Side-chain edits in a minibinder against damage-inducible protein DinB

The target is damage-inducible protein DinB from Chloroflexota.

Target sequence: MGDWRARHNLSISQSHFTEKERGMTQNAILRMFEYNEWAWQRVFPSLAALSDEEYFAERPFFWHSIHGLAVHSYGADWIWLQRCRGVSPSALPAQESVTDLADLRRQWDPVRAELREYVATLTDEQLASDIIYRDTAGKPYAFNLGDLLRHVTNHATEHRSQMTPTLFQLGHPTEQLDYLYFARRPA

Starting binder sequence: MRELNEYEEAMARRIARLLEEGRDDEVDMLFDDFYGGPAPEEFLEMLRQGPDGPEDREAFRAYERRRR

Folding the sequences together gives this model.
């Protein structure tokens, strides 16, 4: 692999550096989505280690099981992607439309990738503007786009925090999920 | 139909408190966030009966009328 600095030394044109440079707000939000993916990749092995009985067991969650909570987490990412793109669905994906963890990953992994790609296209000006959507009951809302995107990753952190104590109790602890572990430099 | 669990009951109590405080918009957002569509009839019925008594019952029924 060539030296990163050597490649940028070839960027005599400002367009090369401008293409790689992002607005300050856009960079911060994109990094939150990168963290979000890194964190899910640390949770998924623990989910995969569960037996079917453990994965589907009734638990003290609003969504009943680890499966239910994970499917809701997917549905939240999915609906916010739609809303950011100007589509206002009348429902989240049905719980029963996702049969198991493998099926969940097939449907959810592309959604998280599309969200990151969407964020990568935004300027700070767009992030400072409002986005309008209708909720699943048809009620209209307007929110700052940057705040909405911060909500998406923060909401995902809440859901990981809701399931990880159960994963620990079942003997499948995740790797550390704190943001600082994502941000640290390798030894 | 799936029976309600203690966390759905806790959510129903939270909704009741918000409605008593006139915080209808937060309740709208909770339904969108947690159910993302029609809530199960069992959950709506628990709200209509009042999870902690008649005051809760009245608050939710009034909310439903306002949202028709």
């Amino acid at each position: 692999m060539g030296d990163w600095r050597a490649r940028h030394n070839l960027s005599i044109s400002q367009s090369h550096f401008t293409e790689k440079e992002r607005g300050m707000t856009q960079n911060a939000i994109l990094r939150m989505f990168e963290y979000n993916e890194w964190a899910w990749q640390r949770v998924f092995p623990s989910l995969a280690a569960l037996s079917d009985e453990e994965y589907f067991a009734e638990r003290p969650f609003f969504w009943h099981s680890i499966h239910g909570l994970a499917v809701h987490s997917y549905g939240a990412d999915w609906i916010w992607l739609q809303r950011c793109r100007g589509v206002s669905p009348s429902a989240l994906p049905a719980q029963e439309s996702v049969t198991d963890l493998a099926d969940l990953r097939r449907q959810w992994d592309p959604v998280r990738a599309e969200l990151r790609e969407y964020v990568a296209t935004l300027t700070d000006e767009q992030l400072a503007s409002d986005i309008i959507y209708r909720d699943t009951a048809g009620k209209p809302y307007a929110f700052n786009l940057g705040d909405l995107l911060r909500h998406v990753t923060n909401h995902a952190t809440e859901h990981r925090s809701q399931m990880t104590p159960t994963l620990f109790q079942l003997g499948h602890p995740t790797e550390q999920l704190d943001y600082l572990y994502f941000a640290r430099r390798p030894a | 139909m799936r029976e309600l669990n203690e966390y759905e009951e806790a959510m129903a109590r939270r909704i009741a408190r918000l409605l008593e405080e006139g915080r209808d918009d937060e309740v709208d957002m909770l339904f969108d966030d947690f159910y993302g569509g029609p809530a199960p009839e069992e959950f709506l019925e628990m709200l209509r009966q009042g999870p902690d008594g008649p005051e809760d019952r009245e608050a939710f029924r009034a909310y439903e009328r306002r949202r028709r």

All complexes described here are modelled, and their binding outcomes are predicted rather than measured.

The first mutant is Tyr7→Asn/Asp33→Tyr. Binder Tyr7, in helix 1, rests on target Pro60 and Phe61, while Asp33, in helix 2, hydrogen-bonds through its backbone to target His72. Introduced into this binder, the pair is a predicted setback for binding. Asn7 trades ring packing for a bond to the Pro60 backbone, and Tyr33 reaches target Trp63, His155, Glu158 and His159. Binder Asn5 loses its bond to target His64, which may contribute, but neither edit is isolated.

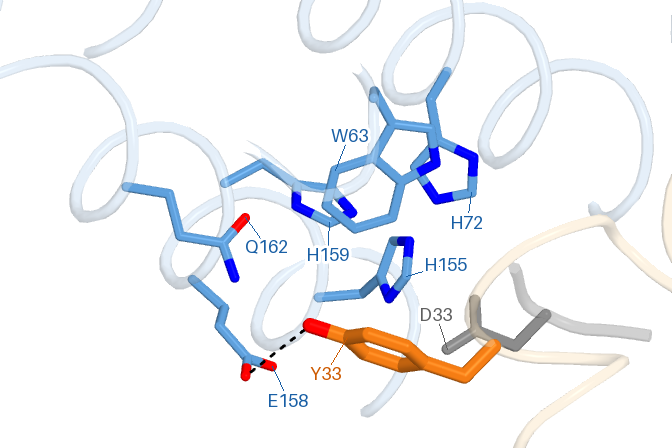
Asp33→Tyr beside target Trp63, His72, His155, Glu158 and His159, with the old side chain gray, the new one orange and target residues blue. Throughout, dashed lines are the polar contacts of just the one model drawn; only those that persist from model to model count as bonds in the text.

Tyr7→Asp/Leu18→Ala again replaces the ring lying on target Pro60 and Phe61, along with a helix 1 leucine that has no lasting target contact. Computed binding is essentially unaltered, and the start remains the working design. Asp7 lies against target Pro60, Phe61 and Phe62 and bonds to the Phe62 backbone, suggesting that this position needs no aromatic ring.

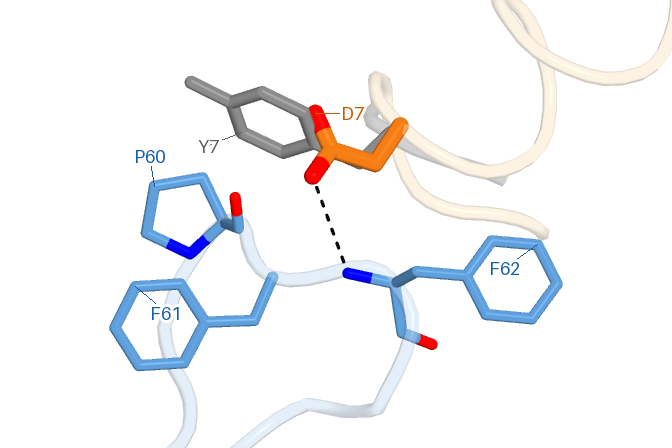
Tyr7→Asp with target Pro60, Phe61 and Phe62.

Asp25→Thr/Phe34→His alters helix 2, where Asp25 forms a salt bridge with target Lys139, and Phe34 lies against target Phe62 and Trp63. Applied to the working design, the pair is predicted to disfavor binding. His34 keeps its predecessor's contacts, but Thr25 only grazes target Lys139 and Tyr141. The lost charge pair is a plausible cause, as is a more polar ring in aromatic surroundings.

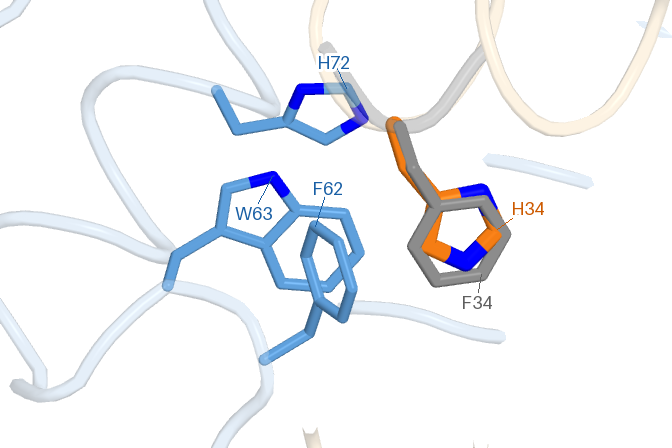
Phe34→His with target Phe62, Trp63 and His72.

Asn5→Tyr/Tyr7→Phe changes the tyrosine on target Pro60 and Phe61 and a loop asparagine that hydrogen-bonds to target Glu58, His64 and the Phe61 backbone. Following these edits, the target is expected to be bound worse than by the working design. Tyr5 finds no stable partner, Phe7 shifts to target Phe62, and binder Arg2 leaves His64. A bulky ring probably cannot stand in for the compact, hydrogen-bonding amide.

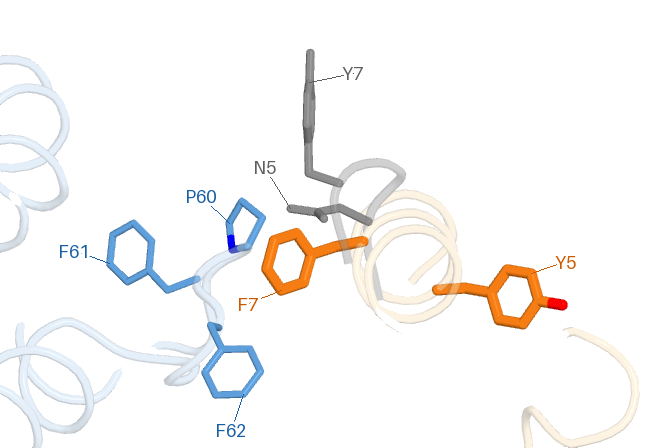
Asn5→Tyr/Tyr7→Phe near target Pro60, Phe61 and Phe62, with the old binder laid onto the new pose.

Phe34→Ser/Gly36→Phe replaces the ring against target Phe62 and Trp63 and a loop glycine that bonds, backbone to backbone, with target Leu92. The effect on this binder is a lower predicted affinity. The pose shifts, with Ser34 moving to target His72, Trp80 and His155 and Phe36 taking over Phe62 and Trp63. That aromatic patch seems to draw in whichever ring is available, at the expense of the original arrangement.

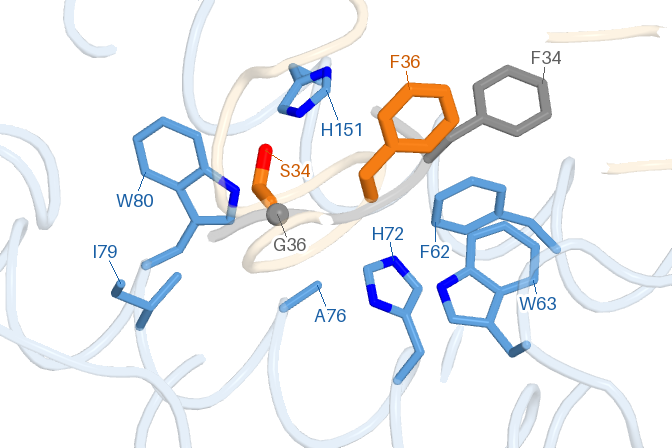
Phe34→Ser/Gly36→Phe among target Phe62, Trp63, His72 and Trp80, with the old binder laid onto the new pose.

In Glu8→Ala/Asp33→Ser, the original helix 1 glutamate lies against target Phe62 and His64 and hydrogen-bonds to the latter, while the aspartate's backbone engages target His72. The pair is a large setback for modelled binding. Ser33 keeps the backbone bond, but Ala8 touches only Phe62, and binder Asn5 also lets go of His64. This points to the network around that histidine as the likelier loss.

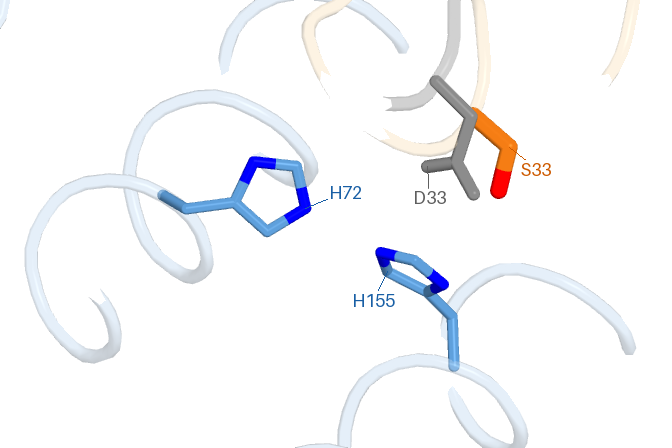
Asp33→Ser with target His72 and His155.

Asn5→Tyr/Asp28→Glu replaces the amide bonded to target Glu58, Phe61 and His64 and lengthens a helix 2 acid paired with target Lys139. Computed binding to the target is weaker. Glu28 preserves the salt bridge, whereas Tyr5 again has no stable partner and binder Arg2 again leaves His64, so position 5 is the more probable cause.

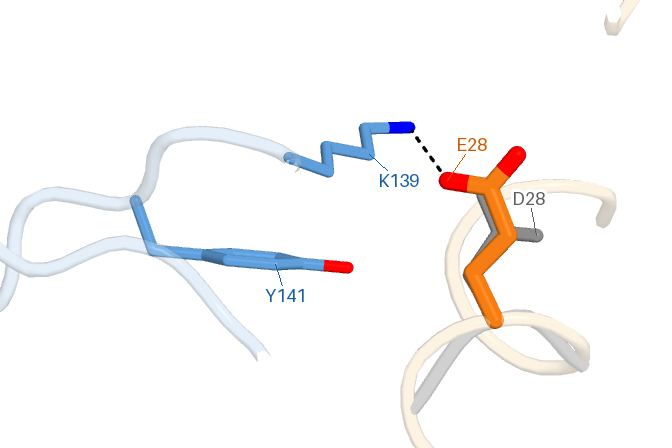
Asp28→Glu with target Lys139 and Tyr141.

Glu8→Ile/Asp28→Glu changes the glutamate on target Phe62 and His64 and the aspartate paired with target Lys139. In the prediction, these edits strongly disfavor binding. The salt bridge survives and Ile8 still touches Phe62, but His64 loses its hydrogen bonds to binder positions 2, 5 and 8. Hydrophobic bulk apparently cannot replace the carboxylate.

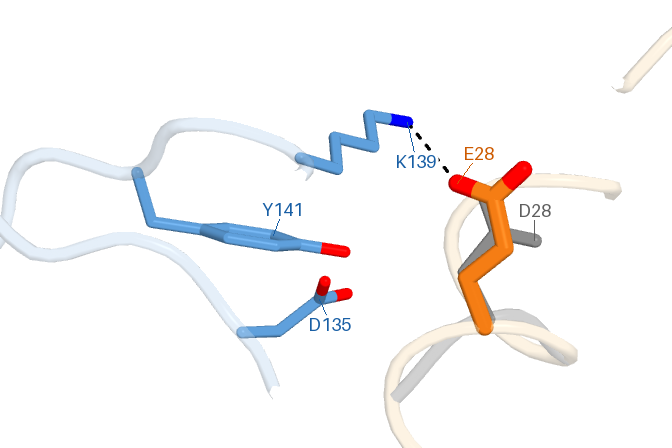
Asp28→Glu near target Asp135, Lys139 and Tyr141.

Asn5→Tyr/Gly37→Tyr replaces the asparagine held by target Glu58, Phe61 and His64 and a loop glycine whose backbone bonds to target Thr136. The target is expected to be bound far worse than by the working design. The mutant cannot be placed reliably on the target, so no contacts are available to explain the result.

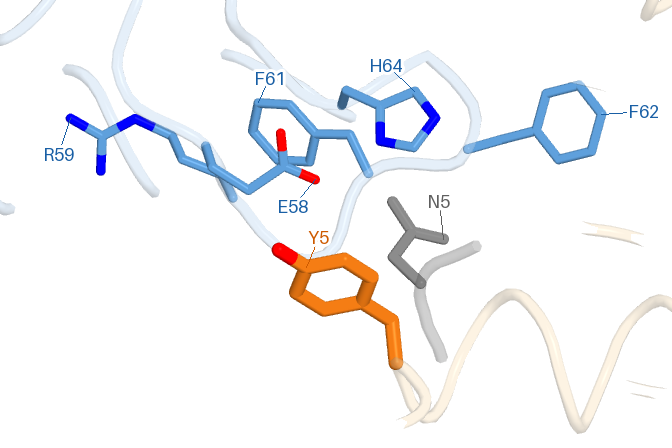
Asn5→Tyr with target Glu58, Arg59, Phe61, Phe62 and His64.

Phe34→Tyr/Glu42→Ala adds a hydroxyl to the ring against target Phe62 and Trp63 and removes a helix 3 charge with no lasting target contact. Together the edits raise predicted affinity, and this mutant becomes the working design. Tyr34 retains the packing and the backbone bond to Trp63, while Ala42 stays clear of the target. The contacts do not explain the gain.

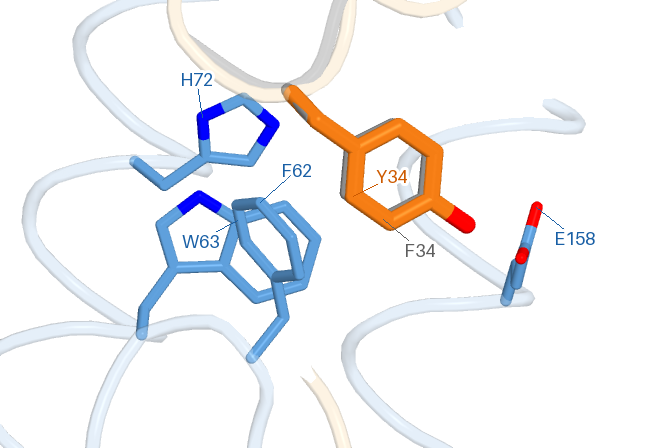
Phe34→Tyr with target Phe62, Trp63, His72 and Glu158.

Pro38→Asn/Asp56→Ala changes a residue in the loop after helix 2 and another in helix 4, neither in regular contact with the target. Introduced into this binder, the pair is a predicted improvement, and both edits are carried forward. Asn38 hydrogen-bonds to the backbone of target Leu92, which proline's side chain cannot do. That bond may account for the gain, although an indirect effect of Ala56 is not excluded.

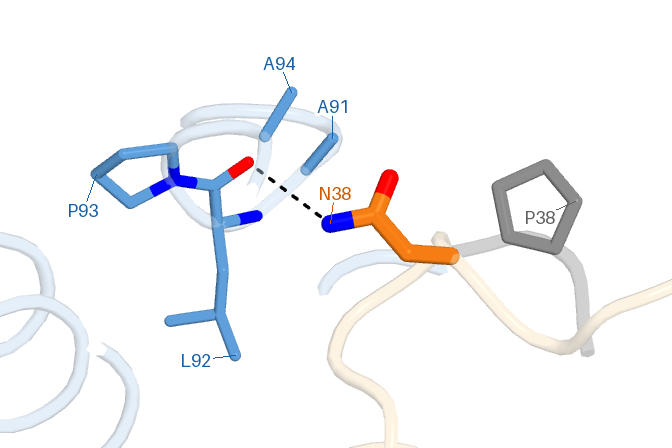
Pro38→Asn with target Ala91, Leu92, Pro93 and Ala94.

Glu8→Gln/Asp32→Ser neutralizes two acids. Glu8 engages target Phe62 and His64, while Asp32, in helix 2, pairs with target Arg83 and hydrogen-bonds to Thr136, close to the like charge of target Asp135. Computed binding is much weaker. Gln8 still bonds to His64, but Ser32 merely brushes Asp135, and binder Asp25 loses target Lys139. Relieving the charge repulsion seemingly does not repay the lost bonds, though the missing charge at position 8 may also matter.

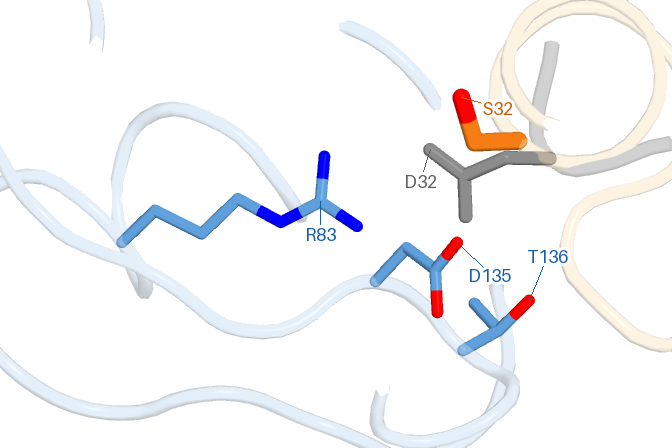
Asp32→Ser with target Arg83, Asp135 and Thr136.

Arg2→Leu/Met11→Glu replaces a loop arginine lying against target His64 and a helix 1 methionine on target Phe62. Applied to the working design, the pair is predicted to disfavor binding. Leu2 loses touch with the target, and Glu11 sets a charge against the phenyl ring, which probably suits methionine better. Either edit could be responsible.

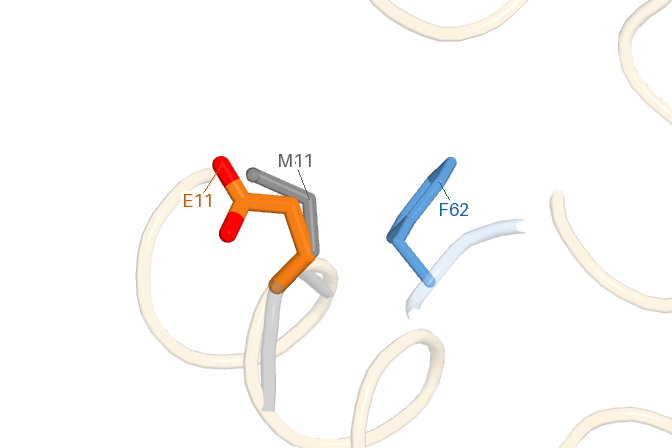
Met11→Glu with target Phe62.

Asp32→Gln/Asn38→Lys changes the acid held by target Arg83 and Thr136 and the amide bonded to target Leu92. Following these edits, the target is expected to be bound far worse. Gln32 only skims Arg83 and Asp135, Lys38 has no stable partner, and binder Gly36 switches from Leu92 to Thr136. The end of helix 2 and the adjoining loop both appear to lose their anchors.

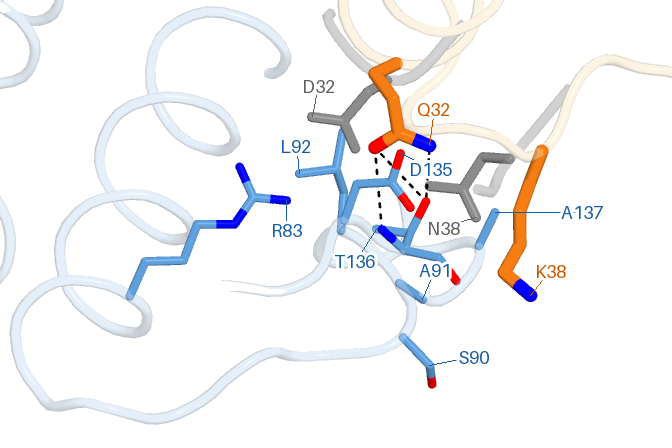
Asp32→Gln/Asn38→Lys among target Arg83, Leu92, Asp135 and Thr136.

Leu4→Ser/Gly37→Ser alters a loop leucine without lasting target contact and the glycine bonded to target Thr136. The effect is a sharp fall in predicted affinity. Ser37 keeps that bond and adds one to the backbone of target Ser90, but binder Gly36 loses target Leu92. The loop may need backbone angles that glycine adopts most easily.

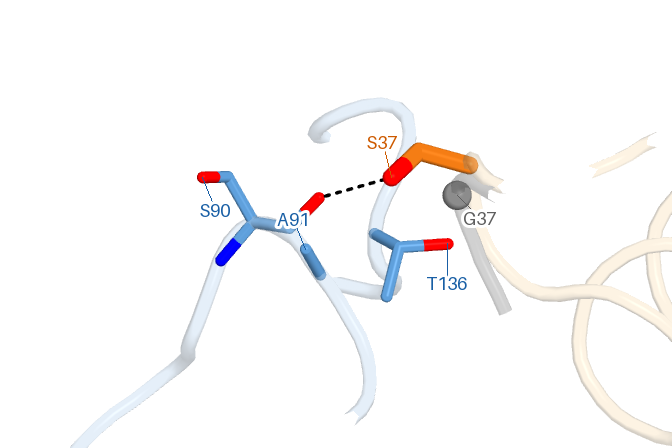
Gly37→Ser with target Ser90, Ala91 and Thr136.

Asn5→Gln/Asp25→Thr lengthens the amide that meets target Phe61 and His64 and removes an acid paired with target Lys139. The pair is a large setback for modelled binding. Gln5 makes no lasting contact and Thr25 scarcely reaches Lys139, so both sites are weakened. Position 5 seems to depend on length as well as polarity.

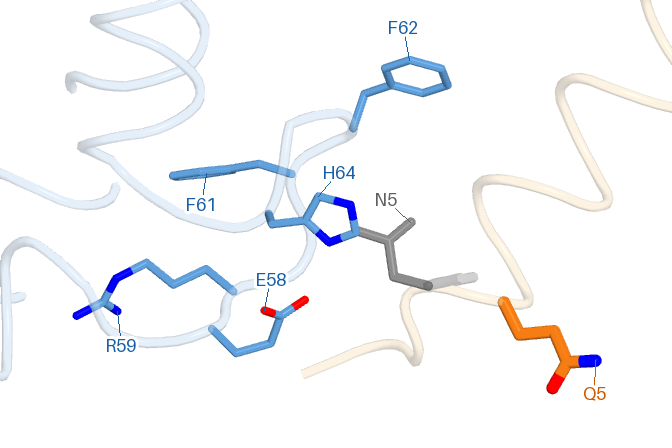
Asn5→Gln with target Glu58, Arg59, Phe61, Phe62 and His64.

Tyr7→Gln/Ala42→Ser replaces the ring now lying across target Pro60, Phe61 and Phe62, and an alanine clear of the target. Computed binding is tighter, and the mutant becomes the working design. Gln7 covers the same residues and Ser42 remains uninvolved. Binder Asn5 regains a hydrogen bond to target Glu58, while Arg2 loses its packing against target His64. The slimmer side chain may let Asn5 settle better, but neither edit is isolated.

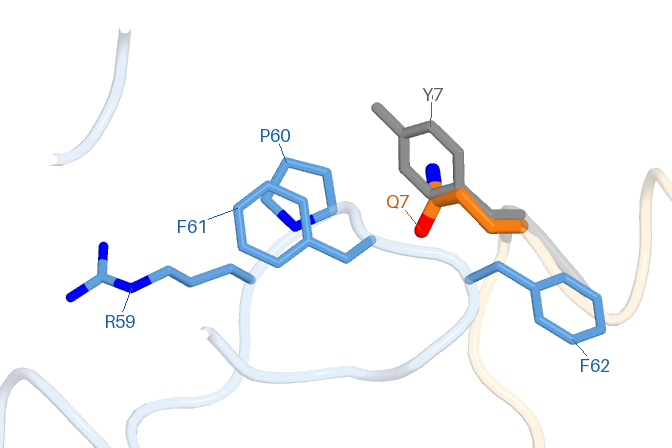
Tyr7→Gln with target Arg59, Pro60, Phe61 and Phe62.

Gly37→Asn/Asn38→Asp changes adjacent loop residues bonded to target Thr136 and Leu92, respectively. These edits are predicted to disfavor binding. Asn37 holds on to Thr136, but Asp38 only grazes target Ala91 and Leu92, and binder Gly36 loses Leu92 as well. A carboxylate cannot donate a hydrogen bond as an amide can, and the added side chain at 37 may again distort the loop.

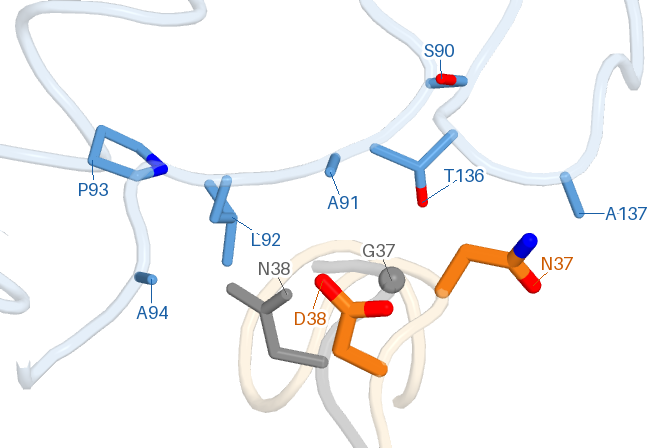
Gly37→Asn/Asn38→Asp with target Ala91, Leu92, Pro93 and Thr136.

The best design overall carries Tyr7→Gln/Phe34→Tyr/Pro38→Asn/Glu42→Ser/Asp56→Ala relative to the start. It is predicted to bind far better, with a confidently modelled interface.

Final binder sequence: MRELNEQEEAMARRIARLLEEGRDDEVDMLFDDYYGGNAPESFLEMLRQGPDGPEAREAFRAYERRRR

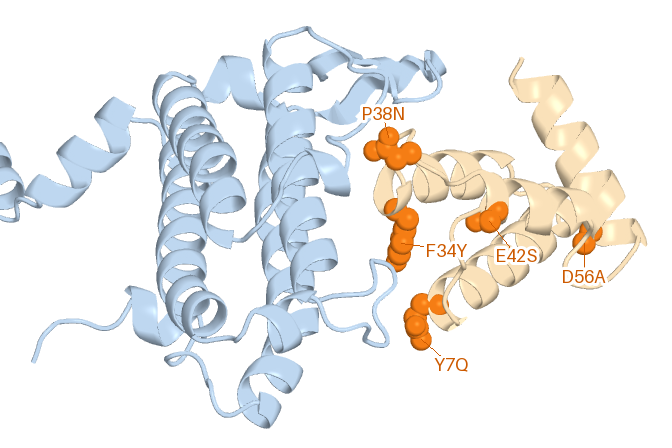
The whole final complex, with the target pale blue, the binder pale orange and side chains that differ from the start as orange spheres.

Because the edits come in pairs, preferences at single positions remain inferences. Along the target loop from Glu58 to His64, the predictions favor binder Asn5 and Glu8 as hydrogen-bonding partners, supported by Arg2, with glutamine suiting position 7. Target Phe62 and Trp63 favor nonpolar cover, supplied by binder Met11, Tyr35 and a phenyl-type ring at 34, tyrosine in the best design. Helix 2 is best kept acidic, with Asp32 facing target Arg83 and Thr136, and Asp25 and Asp28 facing target Lys139. The following loop does best with Gly36, Gly37 and Asn38, which hold target Leu92 and Thr136. The predictions argue against enlarging position 5, removing the charge at 8, 25 or 32, placing a charge at 11 or 38, and giving either glycine a side chain, even when the replacement makes new contacts.